Nanobody mutants against the DnaA N-terminal domain of Rickettsia

The target was the N-terminal domain of the DnaA protein from Rickettsia, numbered sequentially along the chain shown: MNPDSLWYKARKFLIERYNKYVDIATFSKLIVVKEDNINKKVTLKPISVFYDYYIRDRYMQALKAALQAQNCSLELISWNDNYSIIN
The starting binder was a nanobody, also numbered sequentially rather than by an antibody scheme: DVQLVESGGGLVQAGGSLGLSCAASGTMSSINFLGWYRQAPGKQREMVATSASGGATIYADSAKGRFTISRDNAKNTVYLQMNSLKPEDTAVYYCNYVSIGRGGSDKQYWGQGTQVTVSS

This is the structural model for those sequences.
């Protein structure tokens, strides 16, 4: 991962808050789609429908906080457009 | 290891209903998904619905509104109620178990499949 990446810096923030094992199990399952340094926005995509659900259910506030520490907003896009999650 | 035993399936007229069940046994993770995929001849296998161990459900758009997934955690059994069936629902339906493991180790298991045929 590029150490100058906004997402790399946010993951370091998350590792300090949680630990490396949570990062491997969770945050490593997010793909960087785009880092927009002009608009200060990072777009991430989960690697599967299962992580799409799991991360949205448990980690959205933590992700937003980690990106806010980098002065960035989060966009978390769906793994694909063809399903719905019902709580 | 996880073993999956499907039952149900069969032939039904368009507009009809059919129920499927799948019993899971073996070493179950605390974070898992138990559900259904289907594969029609000449097509790729696609998700129909899955039930998260925490209680949420995930539906493919094609199943939403017509199909209902439910889960009995005590029996480790998932049920798929299929209503308003159409010929395009004809497929082999596969039970699927996915676990999200500690340290990022994921595991996936499949049943042998059960045929659903919807006649016009």
């Amino acid at each position: 991962m590029n150490p100058d990446s906004l997402w790399y810096k946010a993951r370091k923030f998350l590792i300090e808050r949680y630990n490396k094992y949570v990062d491997i199990a969770t945050f490593s399952k997010l793909i960087v789609v785009k880092e927009d340094n002009i608009n200060k926005k990072v777009t991430l995509k989960p690697i599967s429908v299962f992580y799409d659900y799991y991360i949205r259910d448990r980690y959205m506030q933590a992700l937003k906080a980690a990106l806010q520490a980098q002065n960035c907003s989060l966009e978390l896009i769906s793994w694909n457009d063809n399903y719905s999650i019902i709580n | 290891d996880v073993q999956l035993v499907e039952s149900g399936g069969g032939l039904v007229q368009a507009g009809g209903s059919l129920g499927l069940s799948c019993a899971a046994s073996g070493t179950m993770s605390s974070i898992n998904f138990l559900g259904w995929y289907r594969q029609a001849p000449g097509k790729q296998r696609e998700m129909v619905a899955t039930s998260a161990s925490g209680g949420a459900t995930i539906y493919a758009d094609s199943a939403k509104g017509r199909f209902t997934i439910s889960r009995d955690n005590a029996k480790n059994t998932v049920y798929l109620q299929m209503n308003s069936l159409k010929p395009e629902d004809t497929a082999v339906y596969y039970c699927n178990y996915v676990s999200i493991g500690r340290g990022g180790s994921d595991k996936q298991y499949w049943g042998q499949g059960t045929q659903v045929t919807v006649s016009s």
Nothing described here was ever made or tested in a laboratory; the structures are computed models, and every effect on binding is a prediction.

1. Y59N+R102P — predicted call: better. This mutant became the baseline. Tyr59, in CDR2, had paired backbone to backbone with target Ser84 and rested its ring against target Ile86. Asn59 kept the pairing but gave up Ile86. In CDR3, Arg102 had no lasting contact with the target, whereas Pro102 touched target Val22, Ala25 and Tyr54. Elsewhere, the binder's Lys64 lost its hydrogen bond to target Ser84, and its Met47 moved from target Val49 to Phe50. The new proline contacts may have helped, but the two edits were not separated.

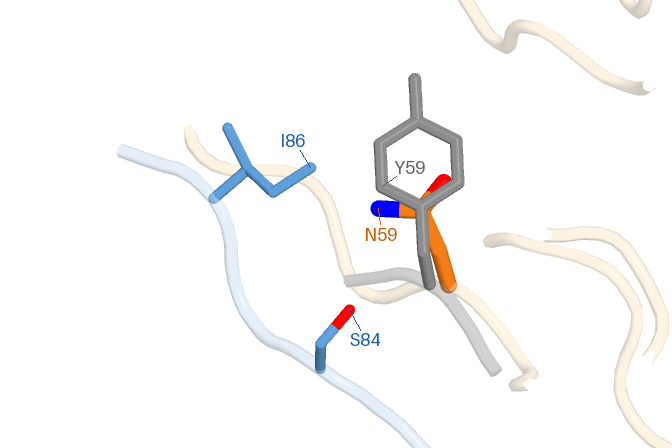
Y59N, with the old side chain in gray, the new one in orange, and target residues Ser84 and Ile86 in blue. Throughout, dashed lines are the polar contacts of just the one model drawn; the discussion ignores those that don't recur across predictions.

2. G54S+D106S likely makes the binder, relative to the baseline, a much looser one, so the baseline stayed. Gly54, in CDR2, had made no lasting contact; Ser54 formed a hydrogen bond to target Tyr53. Asp106, in CDR3, had formed a salt bridge with target Lys29 and a hydrogen bond to target Tyr51. Ser106 still touched Tyr51 but made neither of those interactions. The binder's Pro102 also lost its contacts with target Val22, Ala25 and Tyr54. These losses are in line with the prediction, but they don't show which edit was responsible.

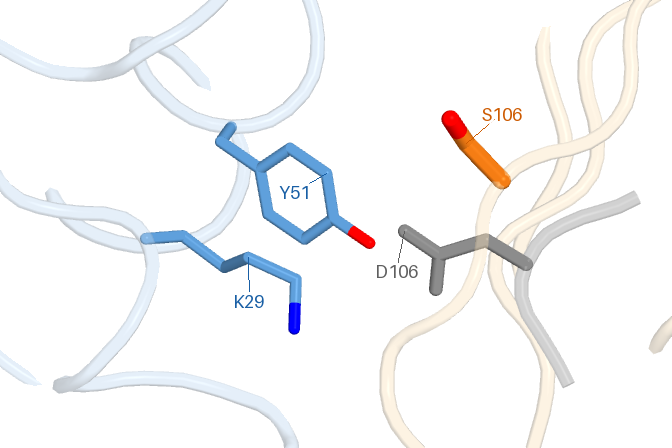
D106S, with target residues Lys29 and Tyr51.

3. Following I31G+F33L, the complex with the target is predicted to be far less stable; the baseline was kept. Both residues sit in CDR1. Ile31 had leaned on target Tyr54, and Phe33 on target Phe50 and Tyr53. The model did not place this mutant reliably, so its new contacts can't be read. A likely reason is lost hydrophobic surface: glycine has no side chain to offer, and leucine has no aromatic ring.

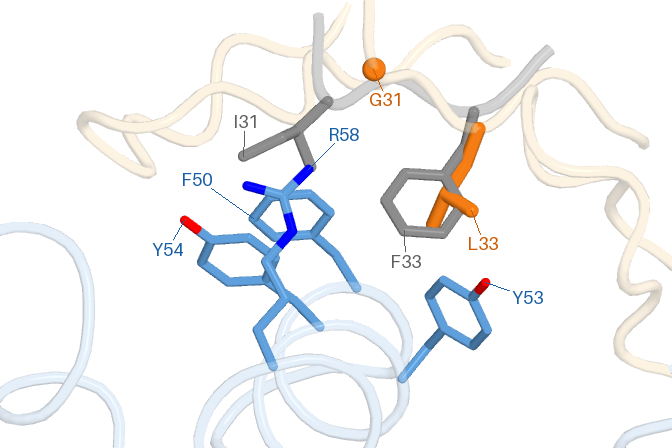
I31G and F33L, with target residues Phe50, Tyr53, Tyr54 and Arg58.

4. The I31F+D106S variant showed improved predicted binding to the target and became the new baseline. Ile31 had touched only target Tyr54; Phe31 reached target Tyr53, Tyr54, Asp57 and Arg58. At position 106, the salt bridge to target Lys29 was lost again, but this time Ser106 kept a hydrogen bond to target Tyr51. The binder's Met47 and Gly103 also gained backbone hydrogen bonds, to target Tyr83 and Thr26 respectively. The larger aromatic side chain at 31 probably suited this tyrosine-rich area, though D106S was changed at the same time. D106S had also been part of the loss in Trial 2, so its effect seems to depend on what accompanies it.

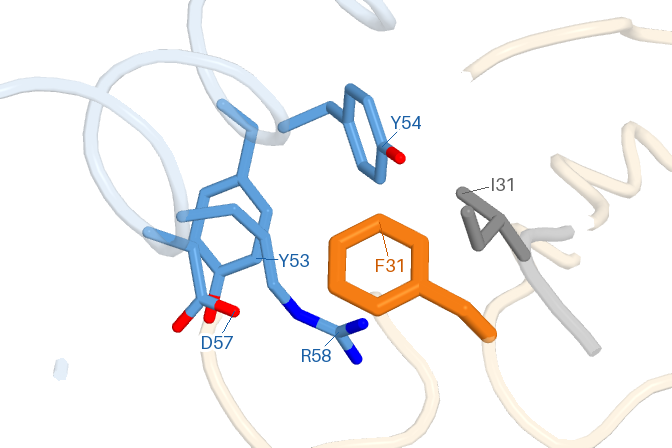
I31F, with target residues Tyr53, Tyr54, Asp57 and Arg58.

5. The S29G+N59Y mutant should, by prediction, bind the target less avidly than the baseline, which was retained. Position 29, in CDR1, had no lasting target contact before or after. Tyr59 brought back the contact with target Ile86 and kept the backbone pairing with target Ser84. Against that, the binder's Met47 lost its backbone hydrogen bond to target Tyr83, and its Ala60 lost contact with the same tyrosine. The regained ring contact evidently did not make up the difference, but the contacts don't say why.

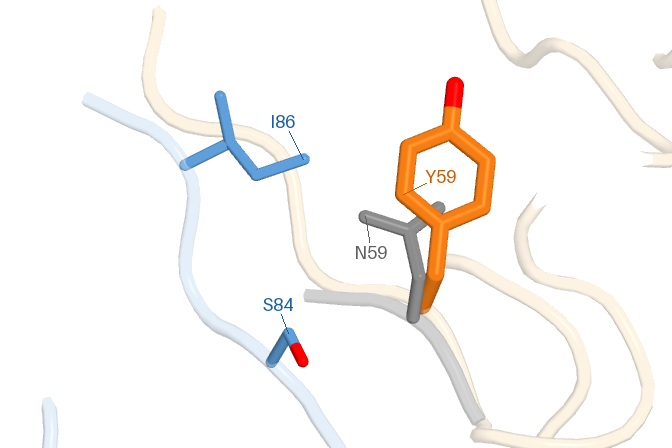
N59Y, with target residues Ser84 and Ile86.

6. I58R+G103D — predicted call: much worse. The baseline stood. Ile58, in CDR2, had nestled against target Val49, Trp79 and Tyr83, while Gly103, in CDR3, had made a backbone hydrogen bond to target Thr26. The mutant's placement was too uncertain to read new contacts. Arginine probably fits poorly here, since it puts a charge where the neighbors are largely hydrophobic and aromatic. Any share due to Asp103 remains unknown.

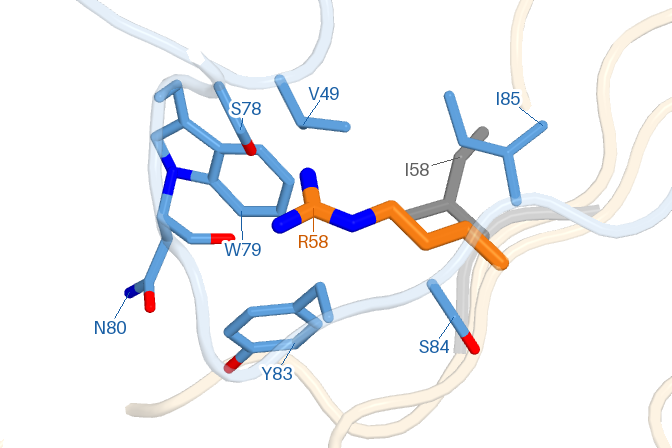
I58R, with the mutant laid onto the earlier design's pose, and target residues including Val49, Trp79 and Tyr83.

7. F33H+A56S likely makes the binder, relative to the baseline, a much looser one, and it was not carried forward. Phe33 had touched target Phe50 and Tyr53; Ala56, in CDR2, had touched target Tyr53 and Asn87. Once more the modelled pose was too unsure to give contacts for the new residues. Histidine is more polar than phenylalanine, which may have weakened the fit against Phe50 and Tyr53, but the serine can't be ruled out as a cause.

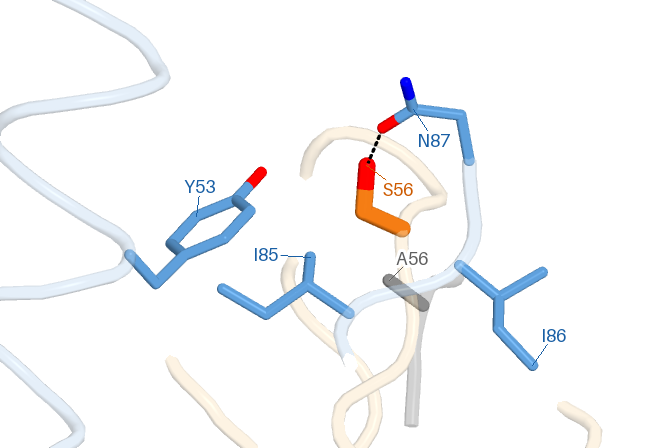
A56S, with target residues Tyr53, Ile85, Ile86 and Asn87.

8. Following G104L+S106L, the complex with the target is predicted to be less stable, so the baseline was unchanged. Gly104, in CDR3, had made a backbone hydrogen bond to target Tyr51; Leu104 lost it and only grazed target Ala25. Leu106 touched target Phe50 as well as Tyr51, and its hydrogen bond to Tyr51 now came from the backbone instead of the side chain. The binder's backbone hydrogen bonds to target Tyr83 and Thr26 disappeared too. The added hydrophobic contact apparently did not repay the lost polar ones.

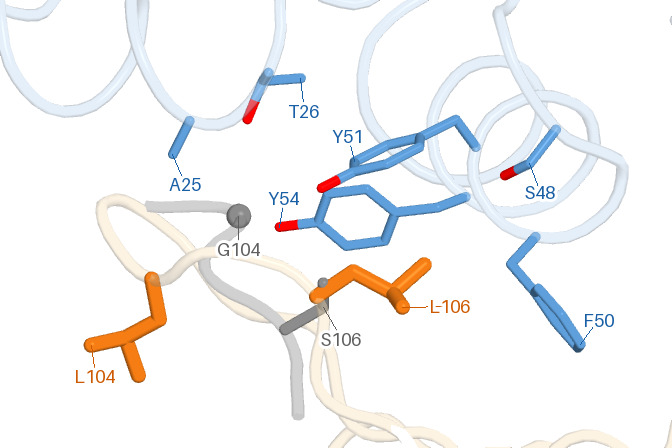
G104L and S106L, with target residues including Ala25, Phe50 and Tyr51.

9. The F31L+S106T variant showed strongly reduced predicted binding to the target, and the baseline was kept. Phe31 had touched target Tyr53, Tyr54, Asp57 and Arg58; Leu31 held on to Tyr54 alone. Thr106 still touched target Tyr51 but no longer formed the hydrogen bond that Ser106 had made. Leucine's smaller, non-aromatic side chain probably accounts for the reduced contact at 31. How much of the loss came from each edit is open.

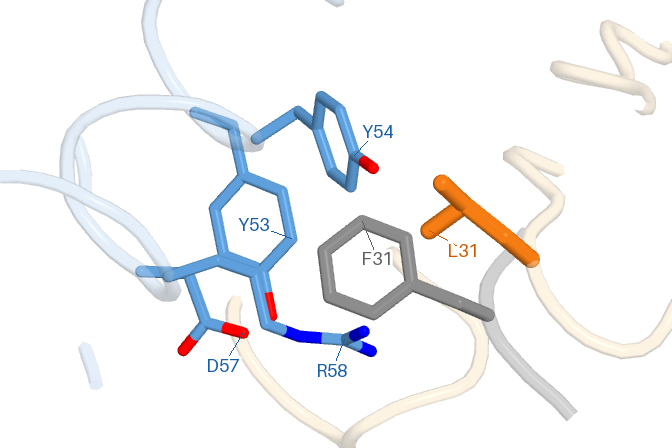
F31L, with target residues Tyr53, Tyr54, Asp57 and Arg58.

10. The N96Q+S105T mutant should, by prediction, bind the target far less avidly than the baseline, which stayed in place. Both positions are in CDR3. Asn96 had made only marginal contact with target Phe50, and Gln96 made a fuller one. Ser105 had formed a hydrogen bond to target Tyr21; Thr105 lost it and had only slight contact with target Ala25 and Tyr51. The missing hydrogen bond is a plausible part of the loss, but it may not explain all of it.

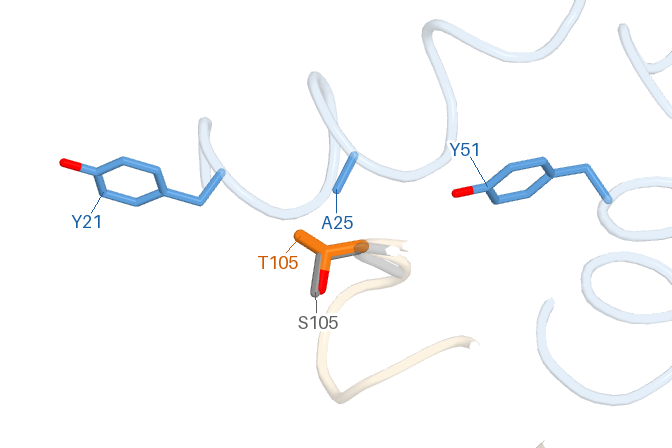
S105T, with target residues Tyr21, Ala25 and Tyr51.

11. V98F+S105R — predicted call: worse. The baseline was retained. Val98, in CDR3, had rested on target Phe50; Phe98 touched both Phe50 and Tyr51. Arg105 lost the hydrogen bond to target Tyr21 and found no lasting contact in its place. The binder's Met47 and Ala60 also let go of target Tyr83. More aromatic contact at 98 therefore came with losses elsewhere, and the two edits can't be told apart.

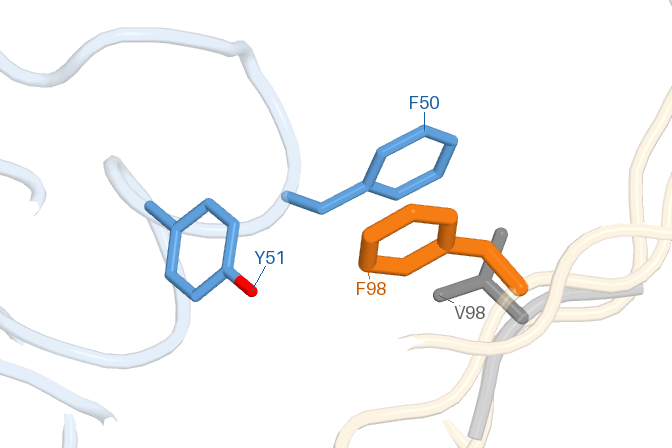
V98F, with target residues Phe50 and Tyr51.

12. N96R+S105N likely makes the binder, relative to the baseline, a much looser one, and it was dropped. Arg96 made fuller contact with target Phe50 than Asn96 had. Asn105, however, lost the hydrogen bond to target Tyr21 and made no lasting contact. The binder's Met47 lost both target Val49 and its backbone hydrogen bond to target Tyr83. Although asparagine is polar like serine, it is larger, and that may be why it did not replace Ser105 here.

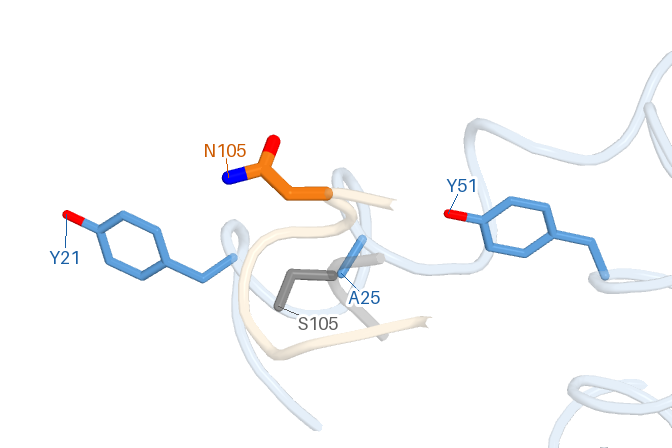
S105N, with target residues Tyr21, Ala25 and Tyr51.

13. Following A52V+A56M, the complex with the target is predicted to be less stable; the baseline held. Both edits were in CDR2. Val52 touched target Tyr53, just as Ala52 had. Met56 kept target Tyr53 and Asn87 and added Ile85 and Ile86. Thr57 of the binder even gained a side-chain hydrogen bond to the backbone of target Ile86. The one recorded loss was Met47's backbone hydrogen bond to target Tyr83. On contacts alone, the poorer prediction is not explained.

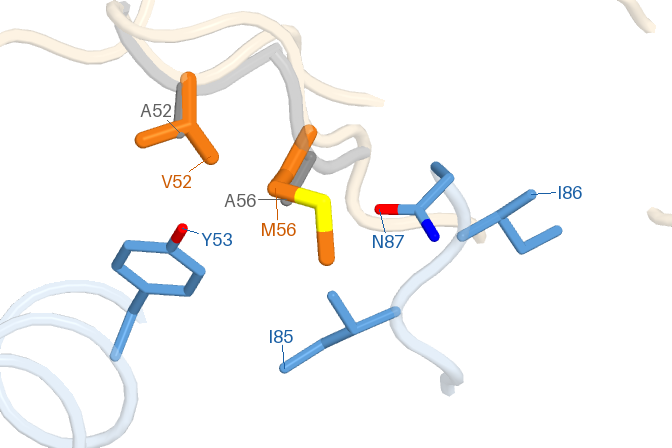
A52V and A56M, with target residues Tyr53, Ile85, Ile86 and Asn87.

14. The F31Y+T57Y variant showed reduced predicted binding to the target, so the baseline remained. Tyr31 kept its contacts with target Tyr53, Tyr54 and Arg58 and formed a hydrogen bond to target Asp57. Tyr57, in CDR2, preserved the backbone pairing with target Ile86. The binder's Met47 and Ala60 again lost their interactions with target Tyr83. Nothing at the two edited positions accounts for the result.

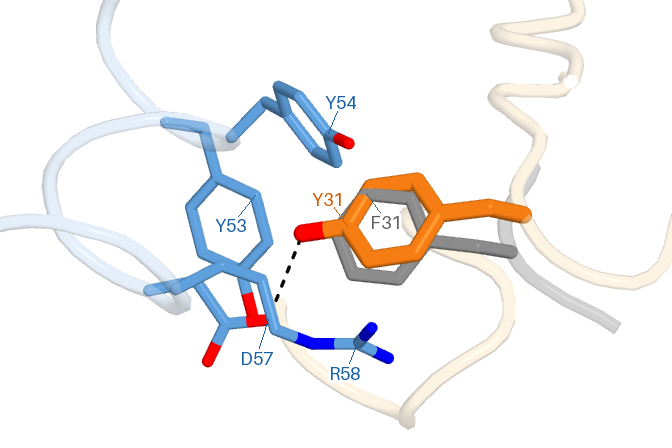
F31Y, with target residues Tyr53, Tyr54, Asp57 and Arg58.

15. The P102V+G104W mutant should, by prediction, bind the target less avidly than the baseline, which was kept. Pro102 had made a backbone hydrogen bond to target Tyr21; Val102 made no lasting contact. Trp104 touched target Tyr21 and Ile24 and made a backbone hydrogen bond to target Lys29, but the one Gly104 had made to target Tyr51 was gone. Tryptophan's bulk probably obliged the loop to settle differently, trading one set of contacts for another.

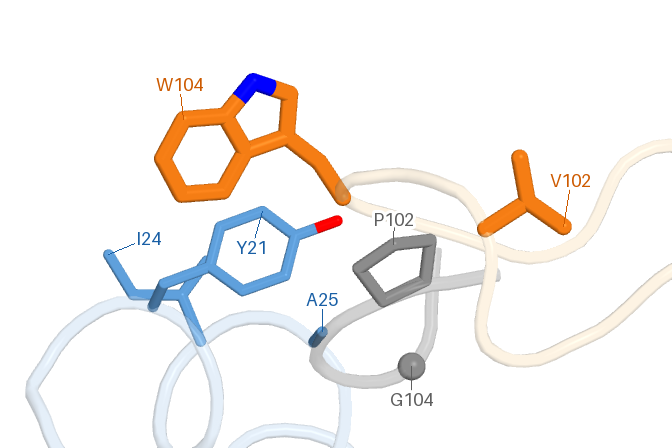
P102V and G104W, with the old binder laid onto the new pose, and target residues Tyr21, Ile24 and Ala25.

16. N59F+G104Y — predicted call: much worse. The baseline was unchanged. Phe59 kept the backbone pairing with target Ser84 and added contact with target Ile86, much as Tyr59 had. Tyr104 lost the backbone hydrogen bond to target Tyr51 and made no lasting contact of its own. The binder's Gly103 also lost its backbone hydrogen bond to target Thr26. The loss at 104 may have outweighed the gain at 59, though the pair was not split.

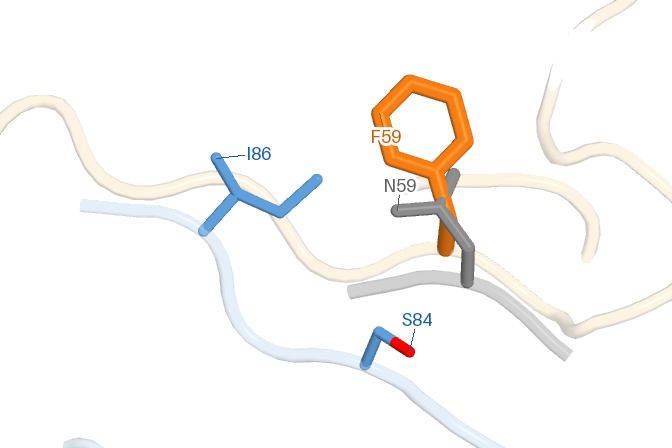
N59F, with target residues Ser84 and Ile86.

17. F31R+F33L likely makes the binder, relative to the baseline, a much looser one, and it was not adopted. Phe31 had touched target Tyr53, Tyr54, Asp57 and Arg58, and Phe33 had touched target Phe50 and Tyr53. The mutant had no dependable modelled placement, so no new contacts can be given. Both edits removed an aromatic ring from a largely aromatic area, which is the likeliest reason for the drop.

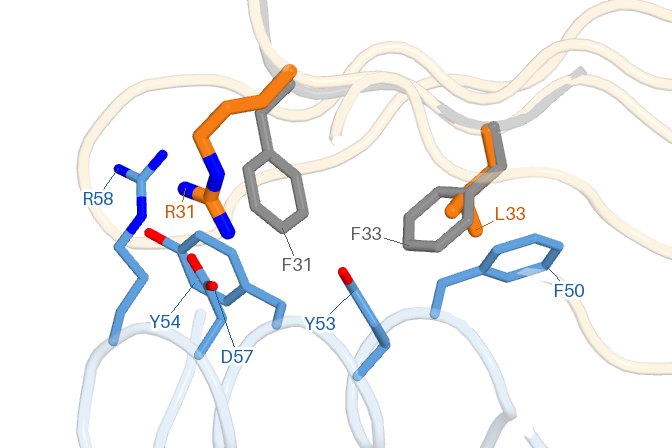
F31R and F33L, with the mutant laid onto the earlier design's pose, and target residues Phe50, Tyr53, Tyr54, Asp57 and Arg58.

The best design overall was the Trial 4 mutant, which carried Y59N, R102P, I31F and D106S and was predicted to bind far better than the starting nanobody: DVQLVESGGGLVQAGGSLGLSCAASGTMSSFNFLGWYRQAPGKQREMVATSASGGATINADSAKGRFTISRDNAKNTVYLQMNSLKPEDTAVYYCNYVSIGPGGSSKQYWGQGTQVTVSS

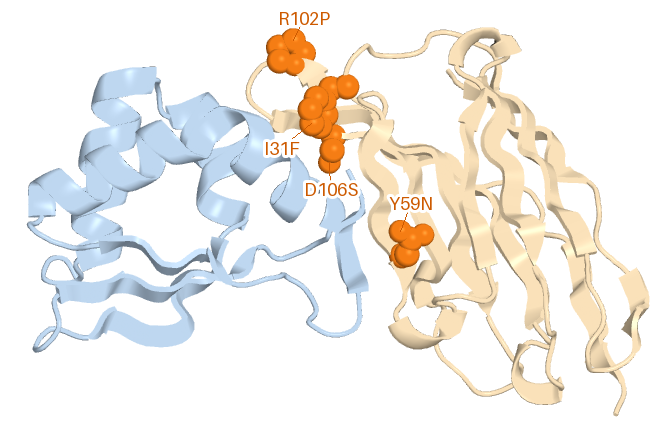
The whole final complex, with the target in pale blue, the binder in pale orange, and the side chains that differ from the start as orange spheres.

What this target wants from a binder, as far as the predictions go, is aromatic side chains from CDR1. Phe31 and Phe33 faced target Phe50, Tyr53 and Tyr54, and every replacement tried at either position in the final background fell behind. Even tyrosine at 31, which kept most of the contacts, did so. In CDR2, the predictions favor a hydrophobic Ile58 against target Val49, Trp79 and Tyr83, and advise against a charge there. Thr57 and Asn59 paired through their backbones with target Ile86 and Ser84, and that pairing survived the side-chain changes tried. Larger rings at 59 regained Ile86 without a predicted benefit, and small alanines at 52 and 56 remained the better choice.

In CDR3, the predictions favor small residues that keep polar contacts: Gly104 and Ser106 with target Tyr51, and Ser105 with target Tyr21. All three replacements at 104 lost its backbone hydrogen bond to Tyr51, and all three at 105 lost the one to Tyr21. Pro102 was preferred over arginine and valine. Extra contact with target Phe50 from 96 or 98 brought no predicted gain. Every edit was tested alongside another, so these are leanings for each position, not isolated effects. The safest reading is to avoid bulk in CDR3 and charge among the hydrophobic contacts, and not to assume that a design with more contacts will be predicted to bind better.